# Mutating a minibinder against a ProQ/FINO family protein

The target is a ProQ/FINO family protein from the Rhizobium/Agrobacterium group.

Target sequence: MTKPWTVSRGPIVAADIDIHKAEAINALLVRPIGILPGKLGDHIRPFAIGLFEEIRALLKPDVGVTTLRRTVAAFVHSRRYYFASAQPDSFRHDIDGRQLEPVSDDDRVTAQNRFLTVEQ

Starting binder: SEEEEKKKLAILKNATFEKAEEVKAAGQLDKLEELLRAFIKKKVKELGMAYDPKQEDVIIQEVKEALAE

Modelled complex:
């Protein structure tokens, strides 16, 4: 059983690779979305439950849902995304990047386990 | 600016923590400090930061304490 982290490891911020992944998502959409980091040092913001469907509604007409799913997965299955989600003070965010409810205890532990096992 | 340097420091700390977990997974904790110092020196150069050995020591201590949890 993984012992949950109790001390925040600080704000988790986007590095170059995270920015590239976020840019790839925005490129598929009719407009950029505020939850995604746009520049080095912007916060990695965990997604609200069900956010994929809201993002899908913004998909450009000539882009397939499978492409969106893979592109979003590259961002949300990254070590840094899991690192942000696993913090004891992590919150979920809406499509505009506004803070919503805390990430649940179960989801924080899941994110912690994935952070410890996901290769970069 | 002061705000930009804070962002660079956050990036450095996040990356150093990730490196430490890689060292642990590789079974190389007996070399943790040596590997982290080499990593930090390289990373500060990549970020355009001045190398600060006191800041390096603080970061390494924070990482060690977190890994002990």
């Amino acid at each position: 059983m993984t012992k949950p982290w109790t001390v925040s490891r600080g704000p988790i911020v986007a590095a170059d690779i995270d920015i590239h992944k976020a840019e790839a998502i925005n490129a598929l959409l009719v407009r950029p979305i505020g939850i995604l980091p746009g520049k080095l040092g912007d916060h990695i913001r965990p997604f609200a439950i069900g956010l994929f469907e809201e993002i899908r509604a913004l998909l450009k007409p000539d882009v397939g849902v499978t492409t969106l799913r893979r592109t979003v997965a590259a961002f949300v299955h990254s070590r840094r995304y899991y690192f942000a989600s696993a913090q004891p003070d992590s919150f979920r965010h809406d499509i505009d990047g506004r803070q919503l409810e805390p990430v649940s205890d179960d989801d924080r532990v899941t994110a912690q386990n994935r952070f410890l096992t996901v290769e970069q | 600016s002061e705000e930009e340097e804070k962002k660079k420091l956050a990036i450095l700390k996040n990356a150093t923590f990730e490196k430490a977990e890689e060292v642990k997974a590789a079974g190389q904790l007996d070399k943790l400090e040596e590997l982290l110092r080499a990593f930090i020196k390289k990373k500060v150069k990549e970020l355009g930061m001045a190398y600060d050995p006191k800041q390096e020591d603080v970061i390494i201590q924070e990482v060690k304490e977190a890994l002990a949890e």

All structures and binding changes below are computed predictions rather than measurements.

## E18->K/A66->R

Binder E18, in helix 1, forms a salt bridge with target R80 and lies against F115, while binder A66, in helix 3, grazes target R9. What happens when both become positive?

Predicted affinity falls sharply from that of the starting design, our first reference. The mutant has no reliable placement on the target. Both new charges would face arginines, so repulsion is a likely cause.

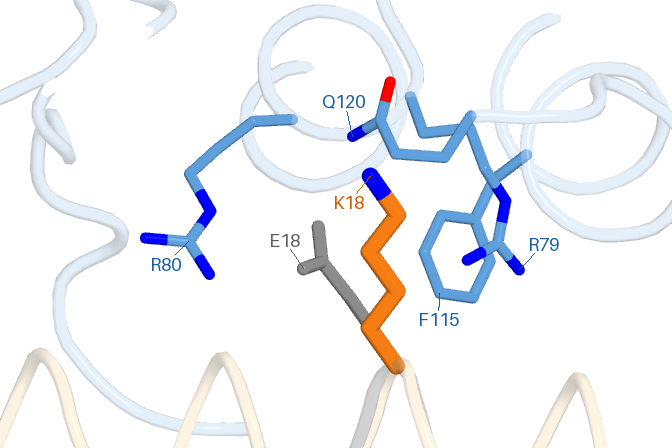
E18->K overlaid on the reference pose near target R79, R80 and F115, with the old side chain gray, the new one orange and target residues blue. In every panel, a dashed line is a polar contact in that particular model; a bond that most other predictions lack is treated as absent in the text.

## K7->E/I11->K

In binder helix 1, K7 touches target G41 near the similarly charged K39, and I11 rests on target L40. How does an acid at 7 fare alongside a lysine at 11?

The pair is predicted to be severely damaging, and no dependable pose emerges. Glutamate should suit K39, so suspicion falls on placing a charged lysine against greasy L40.

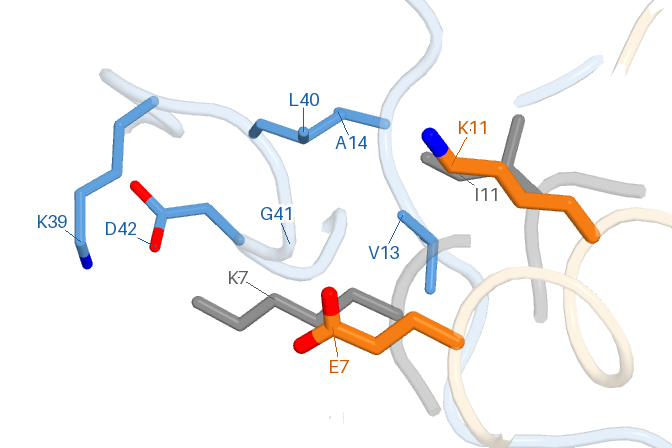
K7->E/I11->K beside target K39, L40 and G41.

## A10->L/E21->Q

Binder A10 contacts target V13, and binder E21 lies against target F115 and L116. What follows from enlarging the first and neutralizing the second?

Predicted binding is reduced, and the binder's placement becomes uncertain. Leucine may crowd V13, or the lost charge may matter; this mutant cannot separate the two.

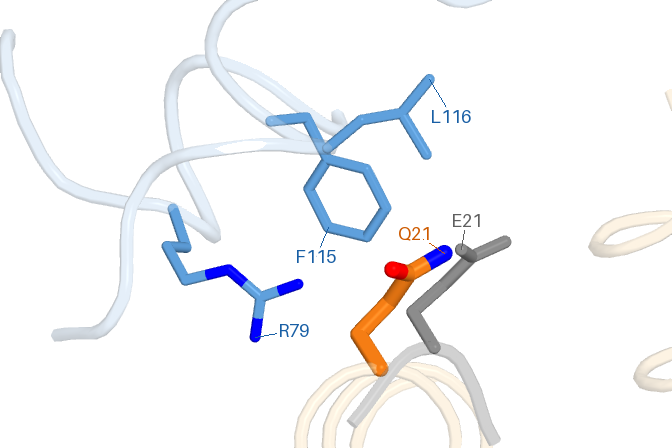
E21->Q with target R79, F115 and L116.

## K7->P/E18->D

Binder K7 sits on target G41, and binder E18 reaches target R80. What do a proline and a shorter acid do here?

The modelled interface deteriorates badly, leaving no trustworthy pose. Proline lacks the amide hydrogen a helix needs, and aspartate may fall short of R80 and F115. Either could be responsible.

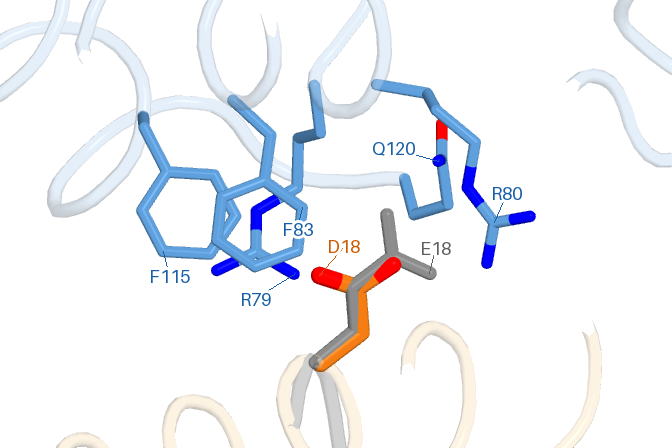
E18->D overlaid on the reference pose near target R80, F83 and F115.

## N14->I/E18->Q

Binder N14, in helix 1, hydrogen bonds to the backbone of target P11 and V13 and touches I12. Binder E18 pairs with target R80. How do isoleucine and glutamine compare?

They are predicted to impair binding greatly, with no convincing complex. Isoleucine's side chain cannot hydrogen bond, and glutamine cannot form a salt bridge, so two polar links are probably lost or weakened together.

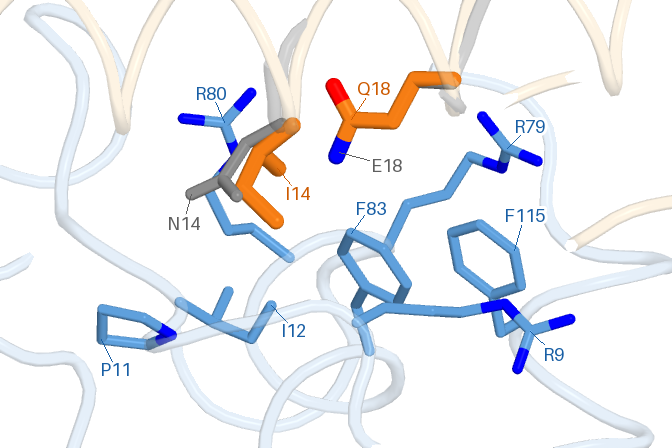
N14->I/E18->Q overlaid on the reference pose near target P11, I12 and R80.

## I11->V/A66->T

Binder I11 leans on target L40, and binder A66 only brushes target R9. What is the effect of trimming one and enlarging the other?

The modelled interface improves, and this mutant becomes the reference. V11 touches target A15 as well as L40, while T66 settles against target V7 and R9. Binder K7 gains target L40 and binder E69 gains target V7, although binder A10 leaves target V13. Plausibly, valine lets helix 1 seat differently while threonine gives helix 3 a foothold.

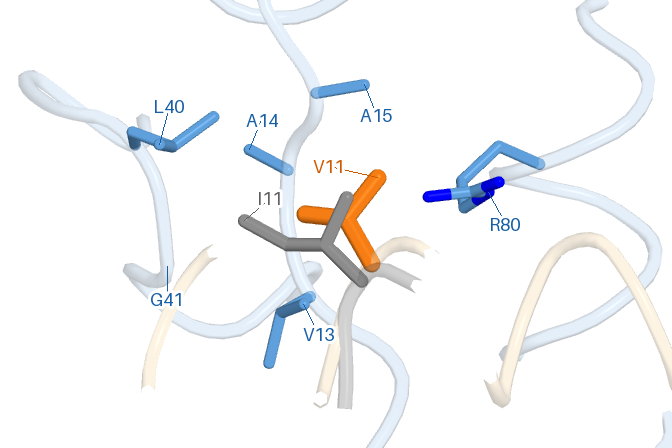
I11->V among target V13, A15 and L40.

## E22->I/L67->F

In the new reference, binder E22 in helix 1 makes a salt bridge with target R79, and binder L67 in helix 3 skims target R9. What if isoleucine and phenylalanine take their places?

Predicted binding is essentially unchanged, so the reference stays. I22 trades R79 for target F115, binder A25 meets target L116, and F67 finds no lasting contact. The new nonpolar packing may offset the lost salt bridge.

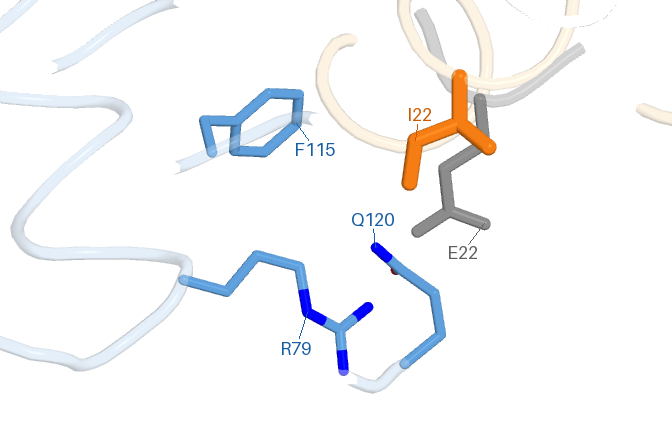
I22 replacing E22 near target R79 and F115.

## K7->E/F17->Y

Binder K7 lies on target L40 and G41, close to K39. Binder F17, in helix 1, contacts target R9 and F83. How do a charge reversal and an added hydroxyl play out?

They are predicted to be tolerated, without a gain, and are not kept. E7 forms a salt bridge with K39, and Y17 preserves both ring contacts. The contacts do not explain why the new bridge brings no net benefit. Glutamate's acceptability here does strengthen the case against the earlier lysine at 11.

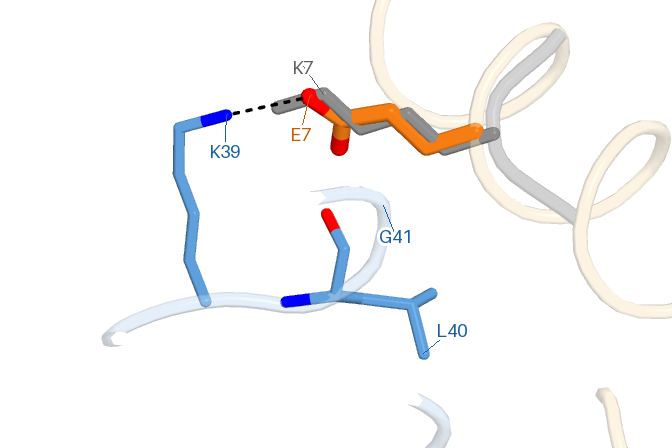
K7->E next to target K39, L40 and G41.

## V11->L/N14->Q

Binder V11 fits against target A15 and L40, and binder N14 bonds to the backbone of target P11 and V13. What happens if each grows by one carbon?

Predicted affinity decreases steeply, and the model cannot settle on a pose. Both positions may be sensitive to size: leucine could crowd its site, and glutamine could carry its amide past the backbone groups that asparagine meets.

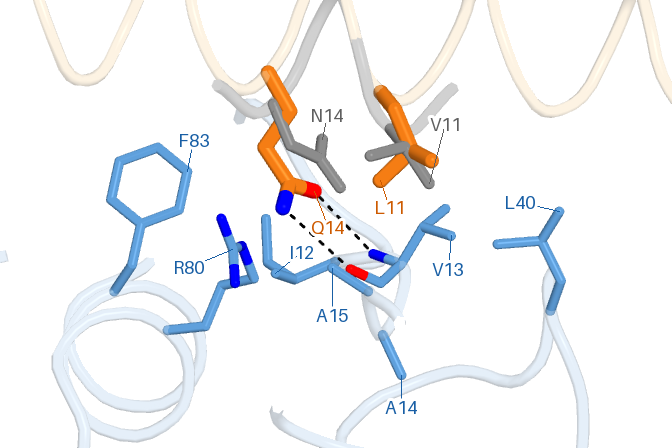
V11->L/N14->Q near target V13, A15 and L40.

## E18->M/E21->Q

In the reference, binder E18 pairs with target R80 and touches F83 and F115. Binder E21 hydrogen bonds to target W5, touches F115 and forms a salt bridge with R9. What comes of removing both charges?

Predicted binding is greatly improved, making this the reference. M18 nestles among target R79, R80, F83 and F115. Q21 keeps the W5 hydrogen bond and lies against R9, while binder K43 in helix 2 now sits near the similarly charged target R80.

Aromatic rings and the carbon stems of arginines make a largely nonpolar site, which flexible methionine probably fills without the cost of burying a charge. The two mutations share the credit, though the tolerance of Q21 here points to L10 as the earlier problem.

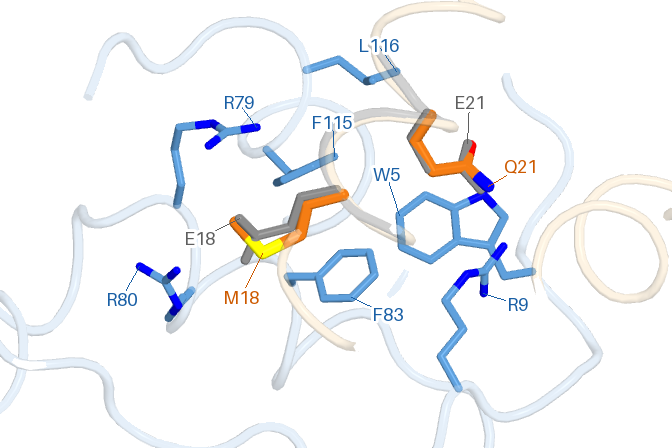
E18->M/E21->Q with target W5, R9, R80, F83 and F115.

## N14->G/A25->Y

Binder N14 holds the backbone of target P11 and V13, while binder A25, further along helix 1, just reaches target L116. How do glycine and tyrosine perform?

This combination is predicted to be very damaging and yields no credible pose. Glycine gives up the side-chain hydrogen bonds and tends to loosen helices. Tyrosine may also be too large beside L116.

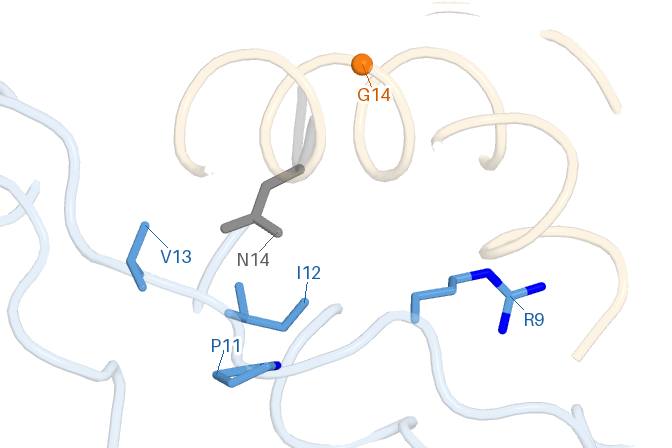
N14->G overlaid on the reference pose by target P11, I12 and V13.

## K7->E/V11->I

Binder K7 touches target L40 and G41, and binder V11 also touches L40. What results from glutamate at 7 with the original isoleucine at 11?

Predicted affinity decreases. E7 retains only G41 and makes no bridge to K39, while I11 contacts target A15 and L40. Since E7 was tolerated before, the result suggests a preference for valine at 11, although that earlier background was different.

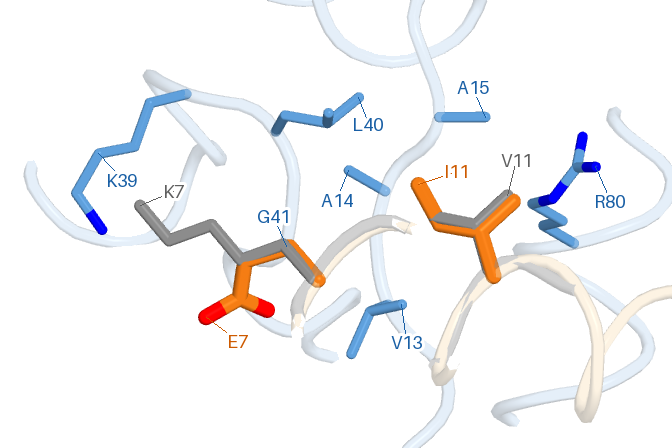
K7->E/V11->I around target A15, K39, L40 and G41.

## E22->L/K43->G

Binder E22 pairs with target R79, and binder K43 sits close to target R80, positive against positive. What does replacing both charges do?

It is predicted to impair binding severely, and the docking becomes unreliable. Isoleucine was tolerated at 22, so losing that salt bridge is an incomplete explanation. Glycine may destabilize helix 2, outweighing any relief from repulsion.

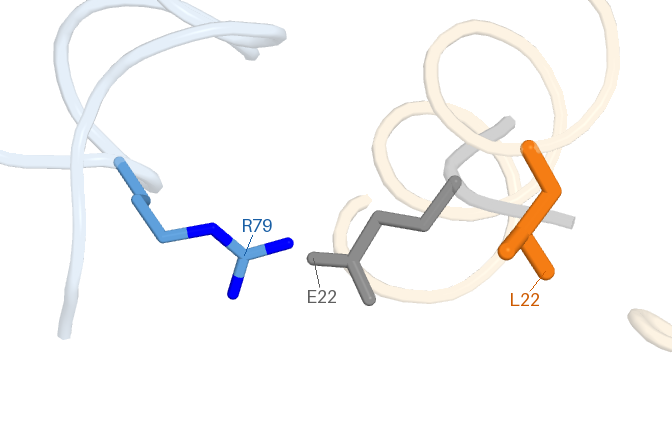
E22->L overlaid on the reference pose beside target R79.

## K7->A/Q21->E

Binder K7 rests on target L40 and G41. Binder Q21 hydrogen bonds to target W5 and lies along R9. How does the design respond to alanine at 7 and the return of glutamate at 21?

The change is predicted to be advantageous and supplies the next reference. A7 still touches L40, and E21 keeps the W5 bond while regaining its salt bridge with R9. Binder E69 loses a hydrogen bond to target T6.

The restored bridge and a compact, helix-friendly alanine may both help. The result also suggests that methionine drove the earlier E18->M/E21->Q gain.

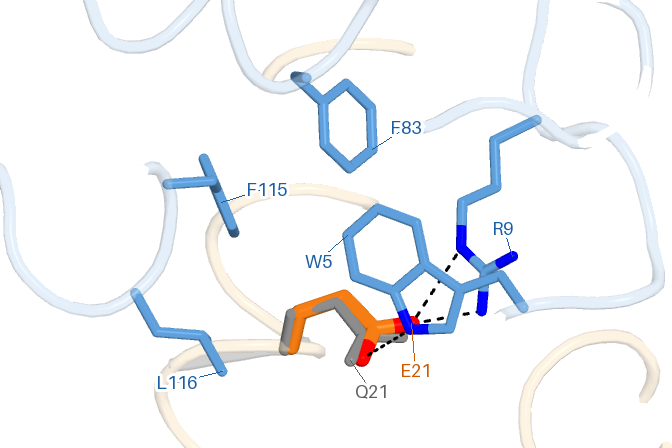
Q21->E near target W5, R9 and F115.

## M18->R/T66->D

Binder M18 lies among target R79, R80, F83 and F115, and binder T66 rests against target V7 and R9. What if both sites carry charges?

The modelled interface deteriorates drastically, with no well-defined pose. Arginine at 18 would confront two target arginines, echoing the earlier lysine. Aspartate might attract R9 but is a poor partner for V7.

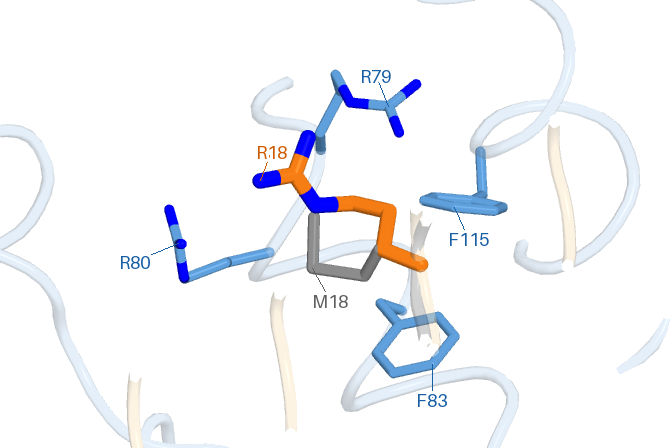
M18->R overlaid on the reference pose among target R79, R80, F83 and F115.

## F17->I/M18->W

Binder F17 contacts target R9 and F83, and neighbouring M18 shares F83 while reaching R79, R80 and F115. How do differently shaped hydrophobic residues compare?

Predicted binding is heavily reduced, and no placement is convincing. Isoleucine lacks the flat ring that phenylalanine and tyrosine offer, and rigid tryptophan may not fit where methionine bends. Hydrophobicity alone seems insufficient.

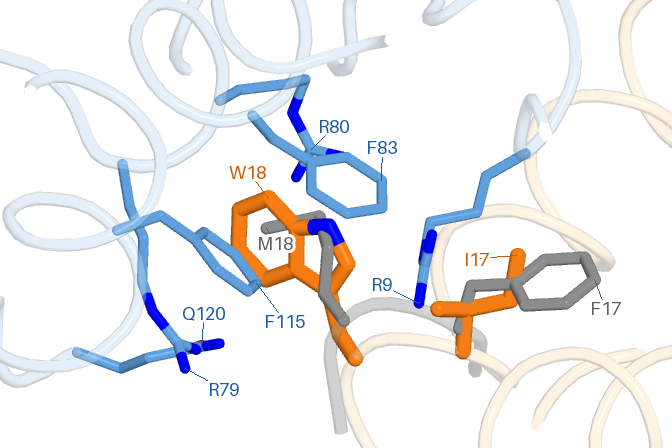
F17->I/M18->W with target R9, R80, F83 and F115.

## V11->N/N14->D

Binder V11 touches target A15 and L40, while binder N14 bonds to the backbone of target P11 and V13. What follows from making 11 polar and 14 acidic?

Predicted affinity drops a long way. N11 abandons its nonpolar partners to hydrogen bond with target R80. D14 keeps target I12 and the V13 bond but loses P11, probably because a carboxylate cannot donate a hydrogen bond. Binder F17 loses target F83 and binder T66 loses target R9, while binder E22 gains target F115. The new contacts apparently cannot repay these losses.

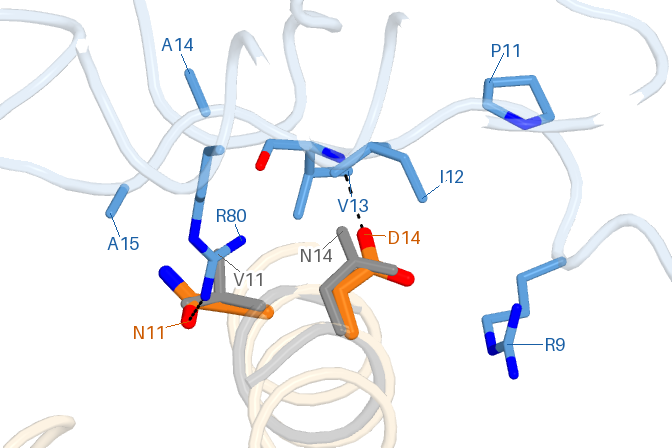
V11->N/N14->D near target P11, V13, A15 and R80.

## N14->Q/M18->S

Binder N14 meets the backbone of target P11 and V13, and binder M18 occupies the site around target F83 and F115. What happens with a longer amide at 14 and a serine at 18?

The mutant is predicted to bind far more weakly and has no secure pose. Serine would leave much of methionine's site empty, and glutamine may again misplace its amide.

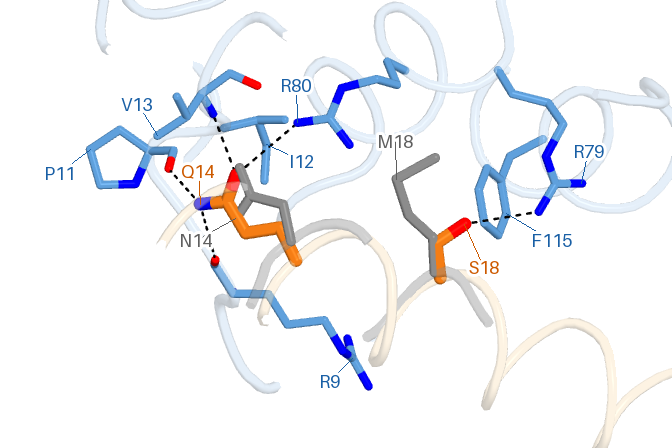
N14->Q/M18->S near target P11, V13, R80 and F115.

## The resulting design

The best design is the reference reached with K7->A/Q21->E. It differs from the start by K7->A/I11->V/E18->M/A66->T, has a confidently modelled interface, and is predicted to bind far better.

Final binder: SEEEEKAKLAVLKNATFMKAEEVKAAGQLDKLEELLRAFIKKKVKELGMAYDPKQEDVIIQEVKETLAE

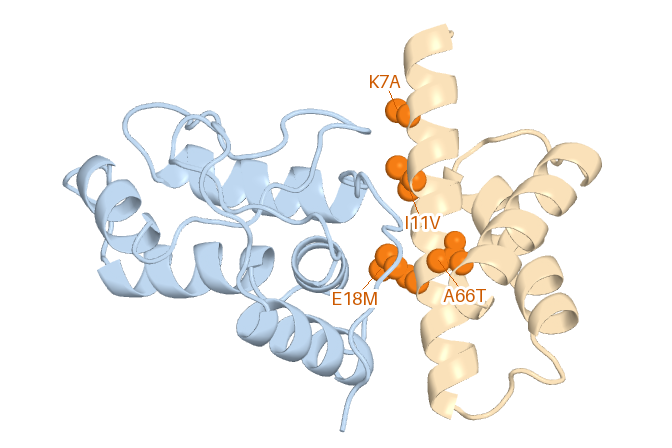
The final complex, with the target pale blue, the binder pale orange and side chains that differ from the start as orange spheres.

## What this target wants

The predictions favor an interface carried by binder helix 1, although mutations always came in pairs, so each preference is an inference. Position 14 favors asparagine, bonded to the backbone of target P11 and V13; every mutant replacing it fares much worse. Position 18 favors flexible, nonpolar methionine among target R79, R80, F83 and F115. Position 11 favors a small hydrophobic valine against target A15 and L40, and position 17 an aromatic ring against target R9 and F83.

Around this core, the models favor glutamate at binder position 21 for target W5 and R9, and threonine at 66 for target V7 and R9. Binder positions 7 and 22 are more permissive, with the best design placing alanine by target L40 and glutamate by target R79.

The predictions argue against positive, very bulky or short side chains at 18, polar or larger ones at 11, and proline or glycine within the helices. A new salt bridge or hydrogen bond does not by itself raise predicted affinity.